Researcher: The target is PqqD, the pyrroloquinoline quinone biosynthesis peptide chaperone from Actinomycetes: MDESSRPELTPHVRVTFDRVREQHLLLAPEAVSVLNPTGAAVLELCDGRRSVAEIVEELRGRYEHVPPDEVAQFLARLVGKRYLEVRDA

The starting antibody Fv, numbered sequentially along each chain, is: VH: EVQLLESGPELVRLGASVKVSCKASGYSFTDYIMYWVKQSHGKSLEWIGYIFPYSGSTSYNQKFKGKATLTVDKSSSTAFMHLNSLTSEDSAVYYCARALILIGDFGAMGYWGQGTSVTVSS VL: DIVMTQAAPSVPVTPGESVSISCRSSKSLEDVFVPNKLYWFLQRPGQSPQLLIYRASERFSGVPDRFSGSGSGTAFTLRISKVEAEDVGVYYCMQGLQLPFTFGGGTKLDVK

A model of the two together, with the target as the first chain:
């Protein structure tokens, strides 16, 4: 995934926290998936305004060693599944 | 090298509590989820829950809610599991295990402690 | 909870032979945004579990290529080609799709 790309959740896809089960969820009309905390954090930054490079930089404010390839691979998979869409750089 | 060193064996009385430690080294402790797993003698592995040391956030298998409490001490790079109100069913080996990667991929337990044997005496 | 089933509690094998270990899940591990959250672990006698395979087919670092994972949906297989004496132990599958994560009952590889 290109570092200048600006990912955004598709219109009917949300990230939420289930307080009862203490888990992060990705919600789509036909699917519910459990996210780990870092996956949820990445997707909450996917607002169509931040580039992948800016998302990585935000994560580096939180974690000591952020692998850019892990972030890019995670985002690319979700674009391929159509849970993310990419705005023009 | 990633290493997880657990505390030594515990022999504890029925109804007491025990605290198992898991000291991490060779990586940035706060970056990776820490899992805890129970193995009773002659039985399979049971997932207890996780703690994310960065935030202290936890998630528990409902079977262990009220039984286990997971905490961390960031300054010593140590994760802890506290078990209360011990019964003979709590006698087991307890493992800590670190997530394989930082971003997104849930459940991969890439690095394991050596296990802590807890024996509850009647 | 997702139930993980390993139908064979043990499998005898002669060194140099190949063996397959089966694992089934009560629910597809494939239909979410991060599919095939299936893991294989080996627990050698007296040792802690060690990761062999993640995402059904990806070998963990340092795992010999005689270990391979395959399958999707609800049915998964760990194949060990040219079994060696050090491959003795109990093999567990685990799903990481839903909390709580759950393990199969284990399959003991009994190397002659």
């Amino acid at each position: 995934m290109d570092e200048s790309s600006r990912p955004e959740l598709t219109p009917h896809v949300r990230v939420t926290f289930d307080r009862v089960r203490e888990q992060h969820l990705l919600l789509a009309p036909e699917a519910v998936s459990v996210l780990n905390p870092t996956g949820a954090a990445v997707l909450e930054l996917c607002d169509g305004r931040r580039s992948v490079a800016e998302i990585v930089e935000e994560l580096r404010g939180r974690y000591e060693h952020v692998p850019p390839d892990e972030v890019a691979q995670f985002l690319a998979r979700l674009v391929g599944k159509r849970y993310l869409e990419v705005r023009d750089a | 090298e990633v290493q997880l060193l657990e505390s030594g064996p515990e022999l504890v009385r029925l109804g007491a509590s025990v605290k198992v430690s898991c000291k991490a080294s060779g990586y940035s402790f706060t970056d990776y989820i820490m899992y805890w797993v129970k193995q009773s003698h002659g039985k399979s592995l049971e997932w207890i829950g996780y703690i994310f040391p960065y935030s202290g956030s936890t998630s528990y298998n409902q079977k262990f809610k009220g039984k286990a409490t997971l905490t961390v001490d960031k300054s010593s790079s140590t994760a802890f599991m506290h078990l209360n109100s011990l019964t003979s069913e709590d006698s087991a080996v307890y493992y800590c295990a670190r997530a394989l990667i930082l971003i997104g991929d849930f459940g991969a337990m890439g690095y394991w402690g050596q296990g802590t044997s807890v024996t509850v005496s009647s | 909870d997702i139930v993980m089933t390993q139908a064979a509690p043990s499998v005898p094998v002669t060194p140099g032979e190949s063996v397959s270990i089966s694992c089934r899940s009560s629910k597809s591990l494939e239909d979410v945004f991060v599919p095939n959250k299936l893991y294989w672990f080996l627990q050698r006698p007296g040792q802690s579990p060690q990761l062999l395979i993640y995402r059904a087919s990806e070998r963990f670092s340092g795992v010999p290529d005689r270990f391979s994972g395959s399958g999707s949906g609800t049915a998964f297989t760990l194949r060990i080609s040219k079994v060696e004496a050090e491959d003795v132990g109990v093999y567990y599958c685990m799903q990481g799709l839903q909390l709580p994560f759950t393990f199969g009952g284990g399959t003991k590889l009994d190397v002659k």

What does the site look like?

Modeller: VH CDR-H3 lies against the target's helical residues Thr38, Val42, Glu70 and Phe74. CDR-H1 and CDR-H2 meet the stretch from Arg62 to His65, while VL covers the strand around Val34 and reaches Arg77. All structures and binding changes here are computed, and none is confirmed by measurement.

Researcher: What's the binding verdict on VH leucine 102 to arginine, VL valine 32 to threonine and VL leucine 97 to tyrosine together?

Modeller: Unfavorable: much weaker predicted binding. Originally, VH Leu102 nestles against the target's Thr38, Tyr63 and Val66, VL Val32 rests on target Ser33, and VL Leu97 grazes target Val34. The variant has no reliable placement, so I can't assign blame.

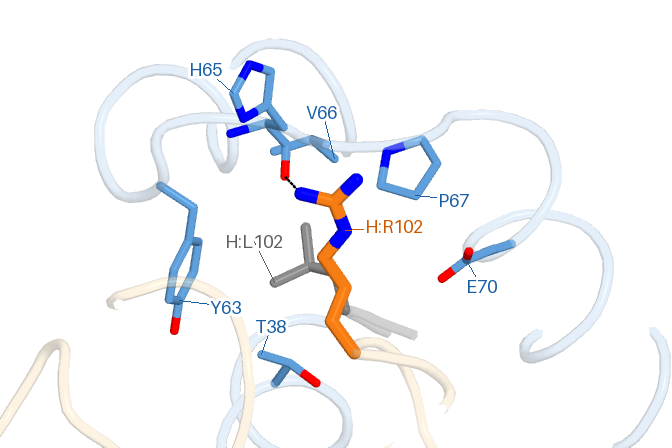
VH leucine 102 to arginine near target Thr38, Tyr63 and Val66, with the old side chain gray, the new one orange and target residues blue. Only one of the repeated predictions is pictured each time, with dashes for its possible hydrogen bonds; only those that persist from model to model count as bonds in the text.

Researcher: Gain, loss or no change from VH leucine 102 to arginine alone?

Modeller: A predicted loss. Arginine leaves the target's Tyr63 and Val66 for His65 and Pro67. Its backbone keeps a hydrogen bond to target Thr38, but both it and VH Ile103 lose theirs to target Glu70. A long, charged side chain seems a poor fit for this largely nonpolar patch.

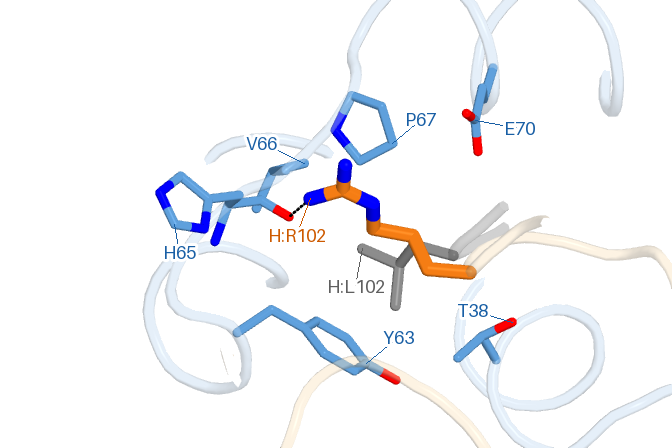
VH leucine 102 to arginine, with target Tyr63, His65, Val66 and Pro67.

Researcher: Is VH isoleucine 101 to serine something I'd regret ordering?

Modeller: No, it improves predicted binding. This CDR-H3 isoleucine leans on the target's Glu70, whereas serine hardly reaches it. A small polar group may be a better neighbor for a carboxylate, though no new contact accounts for the gain. Ser101 joins the best design so far.

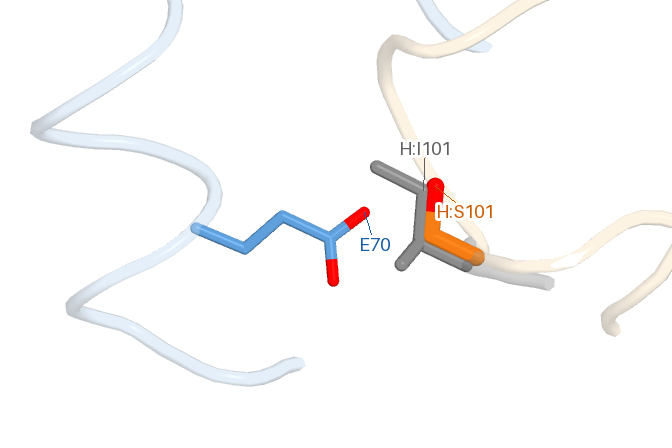
VH isoleucine 101 to serine beside target Glu70.

Researcher: Does VL phenylalanine 60 to alanine tend to improve or spoil binding?

Modeller: It tends to improve it in the predictions, and it is kept. Neither residue at this CDR-L2 position has a lasting contact with the target, so the contacts don't explain why.

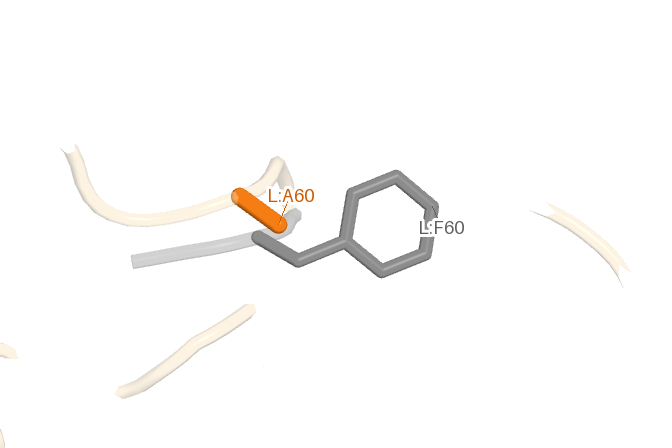
VL phenylalanine 60 to alanine, with no target residue near enough to draw.

Researcher: What's the verdict on VL phenylalanine 33 to valine?

Modeller: Indifferent: no real change is predicted. In the best design so far, this CDR-L1 ring touches the target's Leu26, Ser33 and Leu78. Valine meets target Phe74 instead, and VL Lys37 gains a hydrogen bond to the backbone of target Val34. The exchange appears to break even, and Phe33 stays.

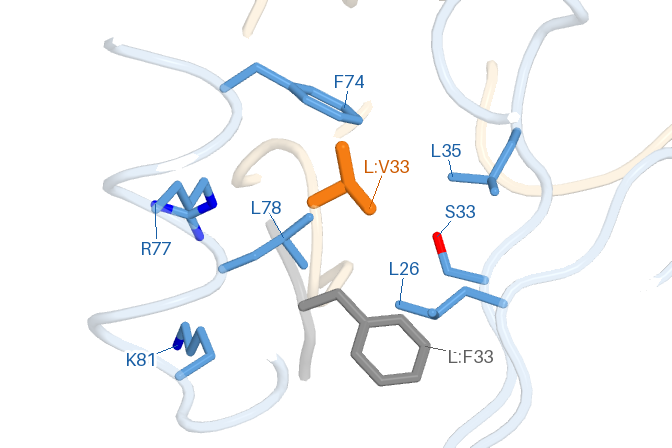
VL phenylalanine 33 to valine, with target Leu26, Ser33, Phe74 and Leu78.

Researcher: Gain, loss or no change from that same substitution plus VL lysine 37 to tyrosine and VL leucine 99 to proline?

Modeller: A predicted gain, and all three carry forward. VL Val33 now sits against the target's Leu35 and Phe74, and the backbones of VL Asp31, Val32 and Val33 all hydrogen-bond to target Arg77. VL Pro99, in CDR-L3, keeps leucine's contact with target Val34 and adds Gln23. VL Tyr37, like the lysine, only brushes target Val34. CDR-L1 may be better seated, but valine alone is neutral and the other two aren't isolated, so the credit goes to the combination.

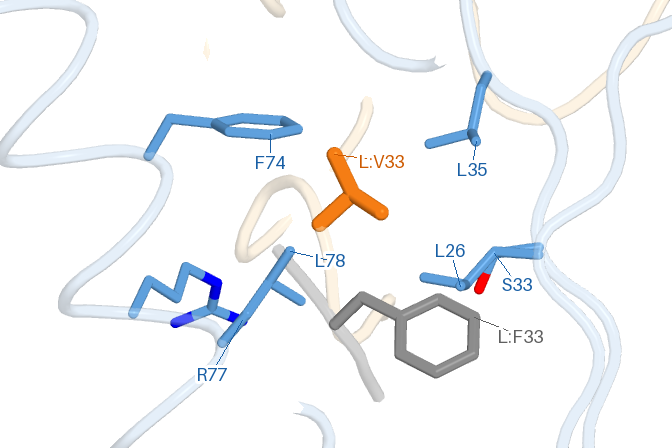
VL phenylalanine 33 to valine near target Leu35, Phe74 and Arg77, with the old binder laid onto the new pose.

Researcher: Would I regret ordering VH tyrosine 54 to arginine?

Modeller: Probably; predicted binding gets worse. The CDR-H2 tyrosine lies against the target's Arg62 and Tyr63, and arginine keeps only Tyr63. Repulsion between the two positive side chains is a plausible cause. VH Phe52 also loses touch with target Thr38.

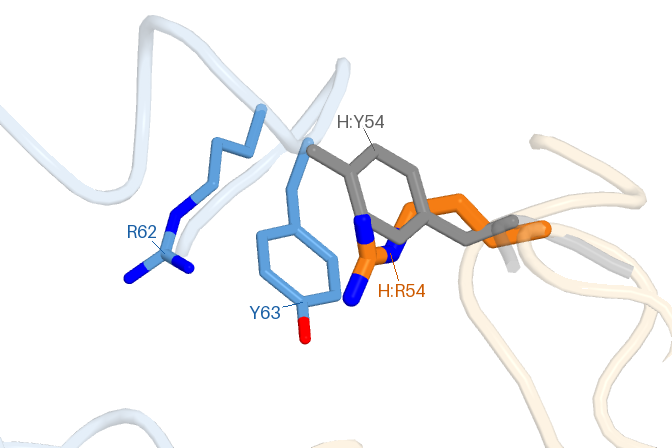
VH tyrosine 54 to arginine, with target Arg62 and Tyr63.

Researcher: Tell me whether VH leucine 102 to proline improves or spoils binding.

Modeller: It is predicted to spoil it badly. Proline trades leucine's packing against the target's Thr38, Tyr63 and Val66 for Pro67. The backbone hydrogen bonds from VH 102 and 103 to target Glu70 both disappear. Proline has no amide hydrogen to donate and restricts the backbone, which probably disturbs this part of the loop.

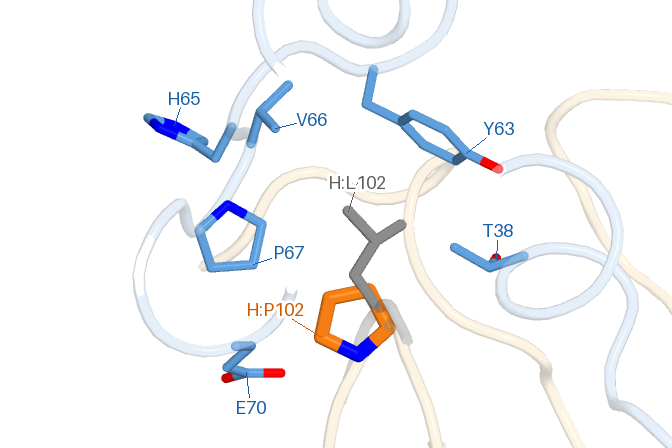
VH leucine 102 to proline, with target Thr38, Val66, Pro67 and Glu70.

Researcher: What's the binding verdict on VH isoleucine 103 to tyrosine?

Modeller: Unfavorable: far weaker binding is expected. Isoleucine fits among the target's Val42, Val71 and Phe74. Tyrosine keeps those and also reaches Thr38 and Glu70, but loses the backbone hydrogen bond to Glu70. Meanwhile, VH Leu102 loses its packing against target Thr38, Tyr63 and Val66. The ring seems too bulky, touching more while displacing its neighbor.

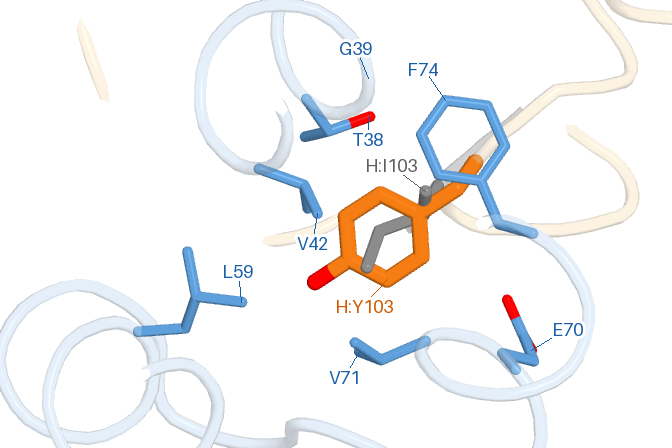
VH isoleucine 103 to tyrosine among target Val42, Glu70, Val71 and Phe74.

Researcher: Gain, loss or no change from VH leucine 102 to tyrosine, VH isoleucine 103 to leucine and VL leucine 97 to isoleucine together?

Modeller: A large predicted loss. Both VH positions keep their contacts, with Tyr102 adding the target's Pro67 and Leu103 adding packing against its Thr38 and Glu70. VL 97 still only skims target Val34. The contacts don't explain the loss, and no single substitution can be blamed.

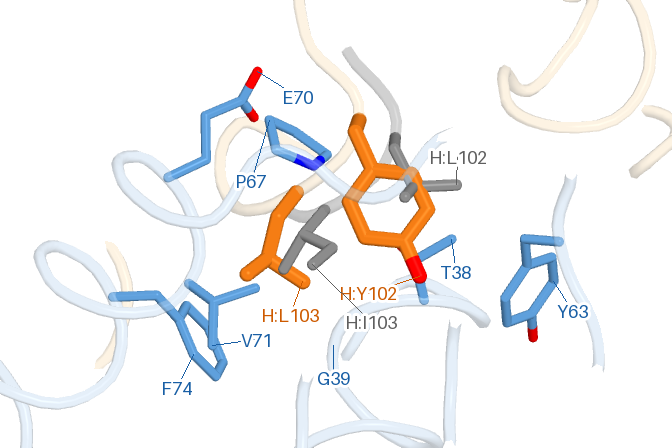
VH leucine 102 to tyrosine and isoleucine 103 to leucine, with target Thr38, Tyr63, Glu70 and Phe74.

Researcher: Would I regret combining VH serine 28 to threonine, VH leucine 102 to aspartate and VL aspartate 31 to asparagine?

Modeller: Probably; predicted binding gets much worse. Beforehand, VH Ser28 hydrogen-bonds to target Glu64, VL Asp31 to target Ser33 and Arg77, and VH Leu102 fills its usual patch. Afterwards, there is no trustworthy pose to inspect. Aspartate near target Glu70 could be repelled, but this step doesn't isolate it.

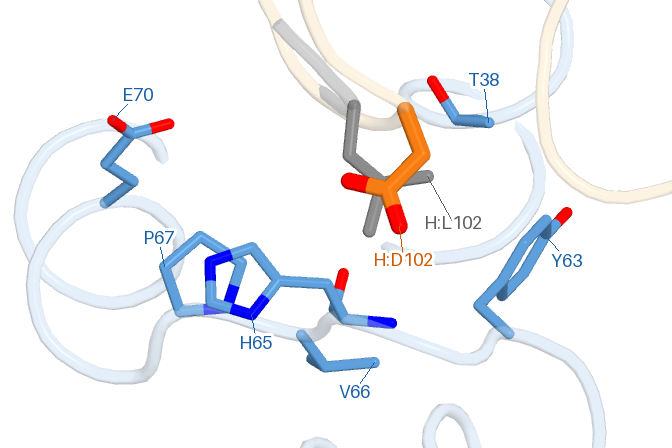
VH leucine 102 to aspartate, with target Thr38, Tyr63, Val66 and Glu70.

Researcher: Does VH leucine 102 to lysine tend to improve or spoil binding?

Modeller: It spoils it severely in the predictions. Much like arginine, lysine leaves the target's Tyr63 and Val66 for Pro67 and loses the backbone hydrogen bond to Glu70. It gains a hydrogen bond to the backbone of target His65, but that apparently can't replace leucine's fit. VH Asp31 also stops packing against target Tyr63 and Glu64.

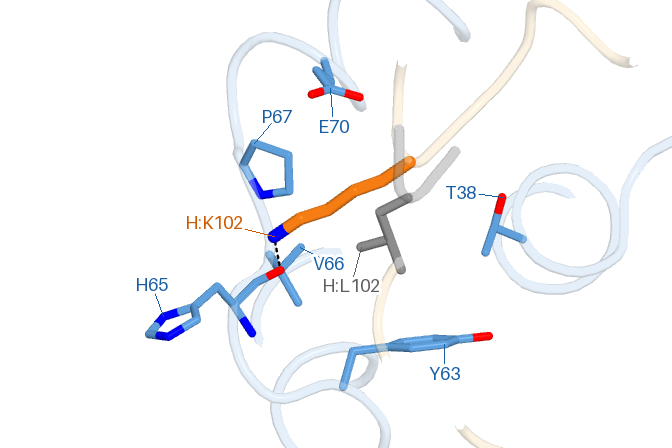
VH leucine 102 to lysine, with target Tyr63, His65, Val66 and Pro67.

Researcher: What's the verdict on VH aspartate 31 to isoleucine?

Modeller: Unfavorable: weaker predicted binding. This CDR-H1 aspartate hydrogen-bonds to the backbone of the target's Glu64 and His65. Isoleucine touches Tyr63 and His65, but its hydrocarbon side chain can't make those bonds, which likely matters. VH Leu102 also slips off target Tyr63 and Val66.

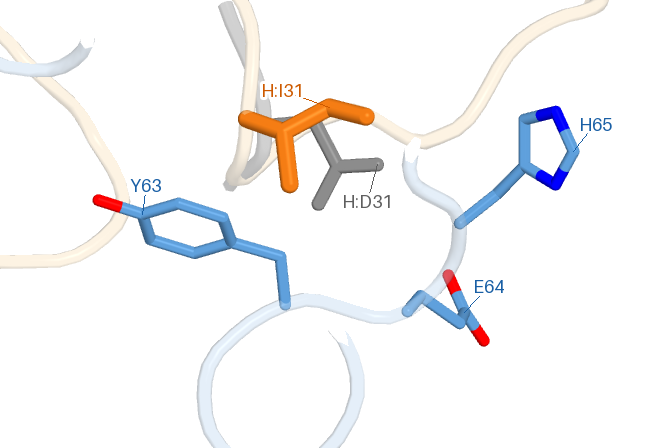
VH aspartate 31 to isoleucine, with target Tyr63, Glu64 and His65.

Researcher: Gain, loss or no change from VH tyrosine 54 to phenylalanine?

Modeller: No change is predicted. The ring still rests on the target's Arg62 and Tyr63, suggesting that the hydroxyl contributes little. The best design so far keeps its tyrosine.

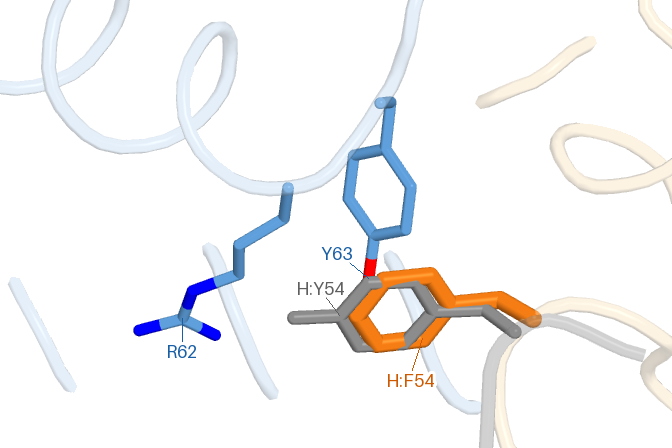
VH tyrosine 54 to phenylalanine, with target Arg62 and Tyr63.

Researcher: Is VH tyrosine 54 to leucine something I'd regret?

Modeller: Not really; predicted binding is about the same, so tyrosine stays. Leucine also covers the target's Arg62 and Tyr63, while CDR-H3 rearranges some contacts. Given the arginine and phenylalanine results, this position seems to need a sizeable uncharged side chain, not necessarily an aromatic one.

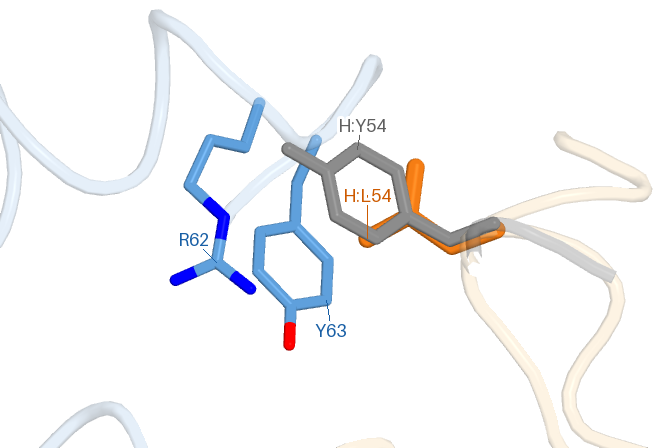
VH tyrosine 54 to leucine, with target Arg62 and Tyr63.

Researcher: Which design is best overall?

Modeller: The one with VH Ser101 and VL Val33, Tyr37, Ala60 and Pro99. It has a confidently modelled interface and far better predicted binding than the start. Its sequence is: VH: EVQLLESGPELVRLGASVKVSCKASGYSFTDYIMYWVKQSHGKSLEWIGYIFPYSGSTSYNQKFKGKATLTVDKSSSTAFMHLNSLTSEDSAVYYCARALSLIGDFGAMGYWGQGTSVTVSS VL: DIVMTQAAPSVPVTPGESVSISCRSSKSLEDVVVPNYLYWFLQRPGQSPQLLIYRASERASGVPDRFSGSGSGTAFTLRISKVEAEDVGVYYCMQGLQPPFTFGGGTKLDVK

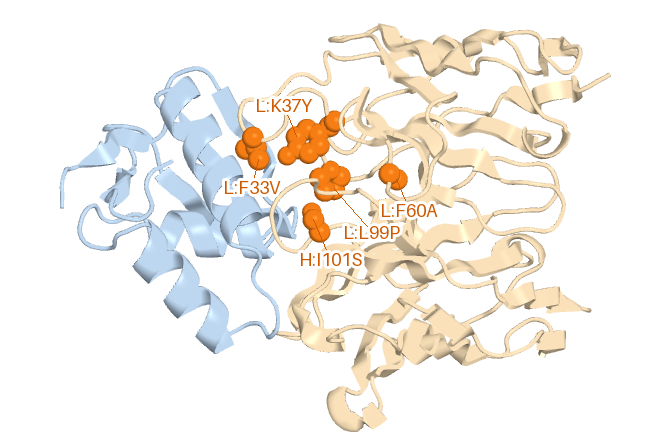
The whole final complex, with the target pale blue, the binder pale orange and side chains that differ from the start as orange spheres.

Researcher: So what does this target want from a binder?

Modeller: The predictions favor medium-sized aliphatic side chains in CDR-H3: VH Leu102 against the target's Thr38, Tyr63 and Val66, and VH Ile103 against its Val42, Val71 and Phe74, both with backbone hydrogen bonds to its Glu70. Around them, they favor small, polar serine at VH 101, hydrogen-bonding aspartate at VH 31, and tyrosine, phenylalanine or leucine at VH 54.

In VL, they favor Val33, Tyr37 and Pro99 as a set, with the CDR-L1 backbone holding target Arg77, plus alanine at 60 for reasons the contacts don't reveal. They argue against positive charge or proline at VH 102, bulky tyrosine at VH 103, arginine at VH 54, and nonpolar isoleucine at VH 31.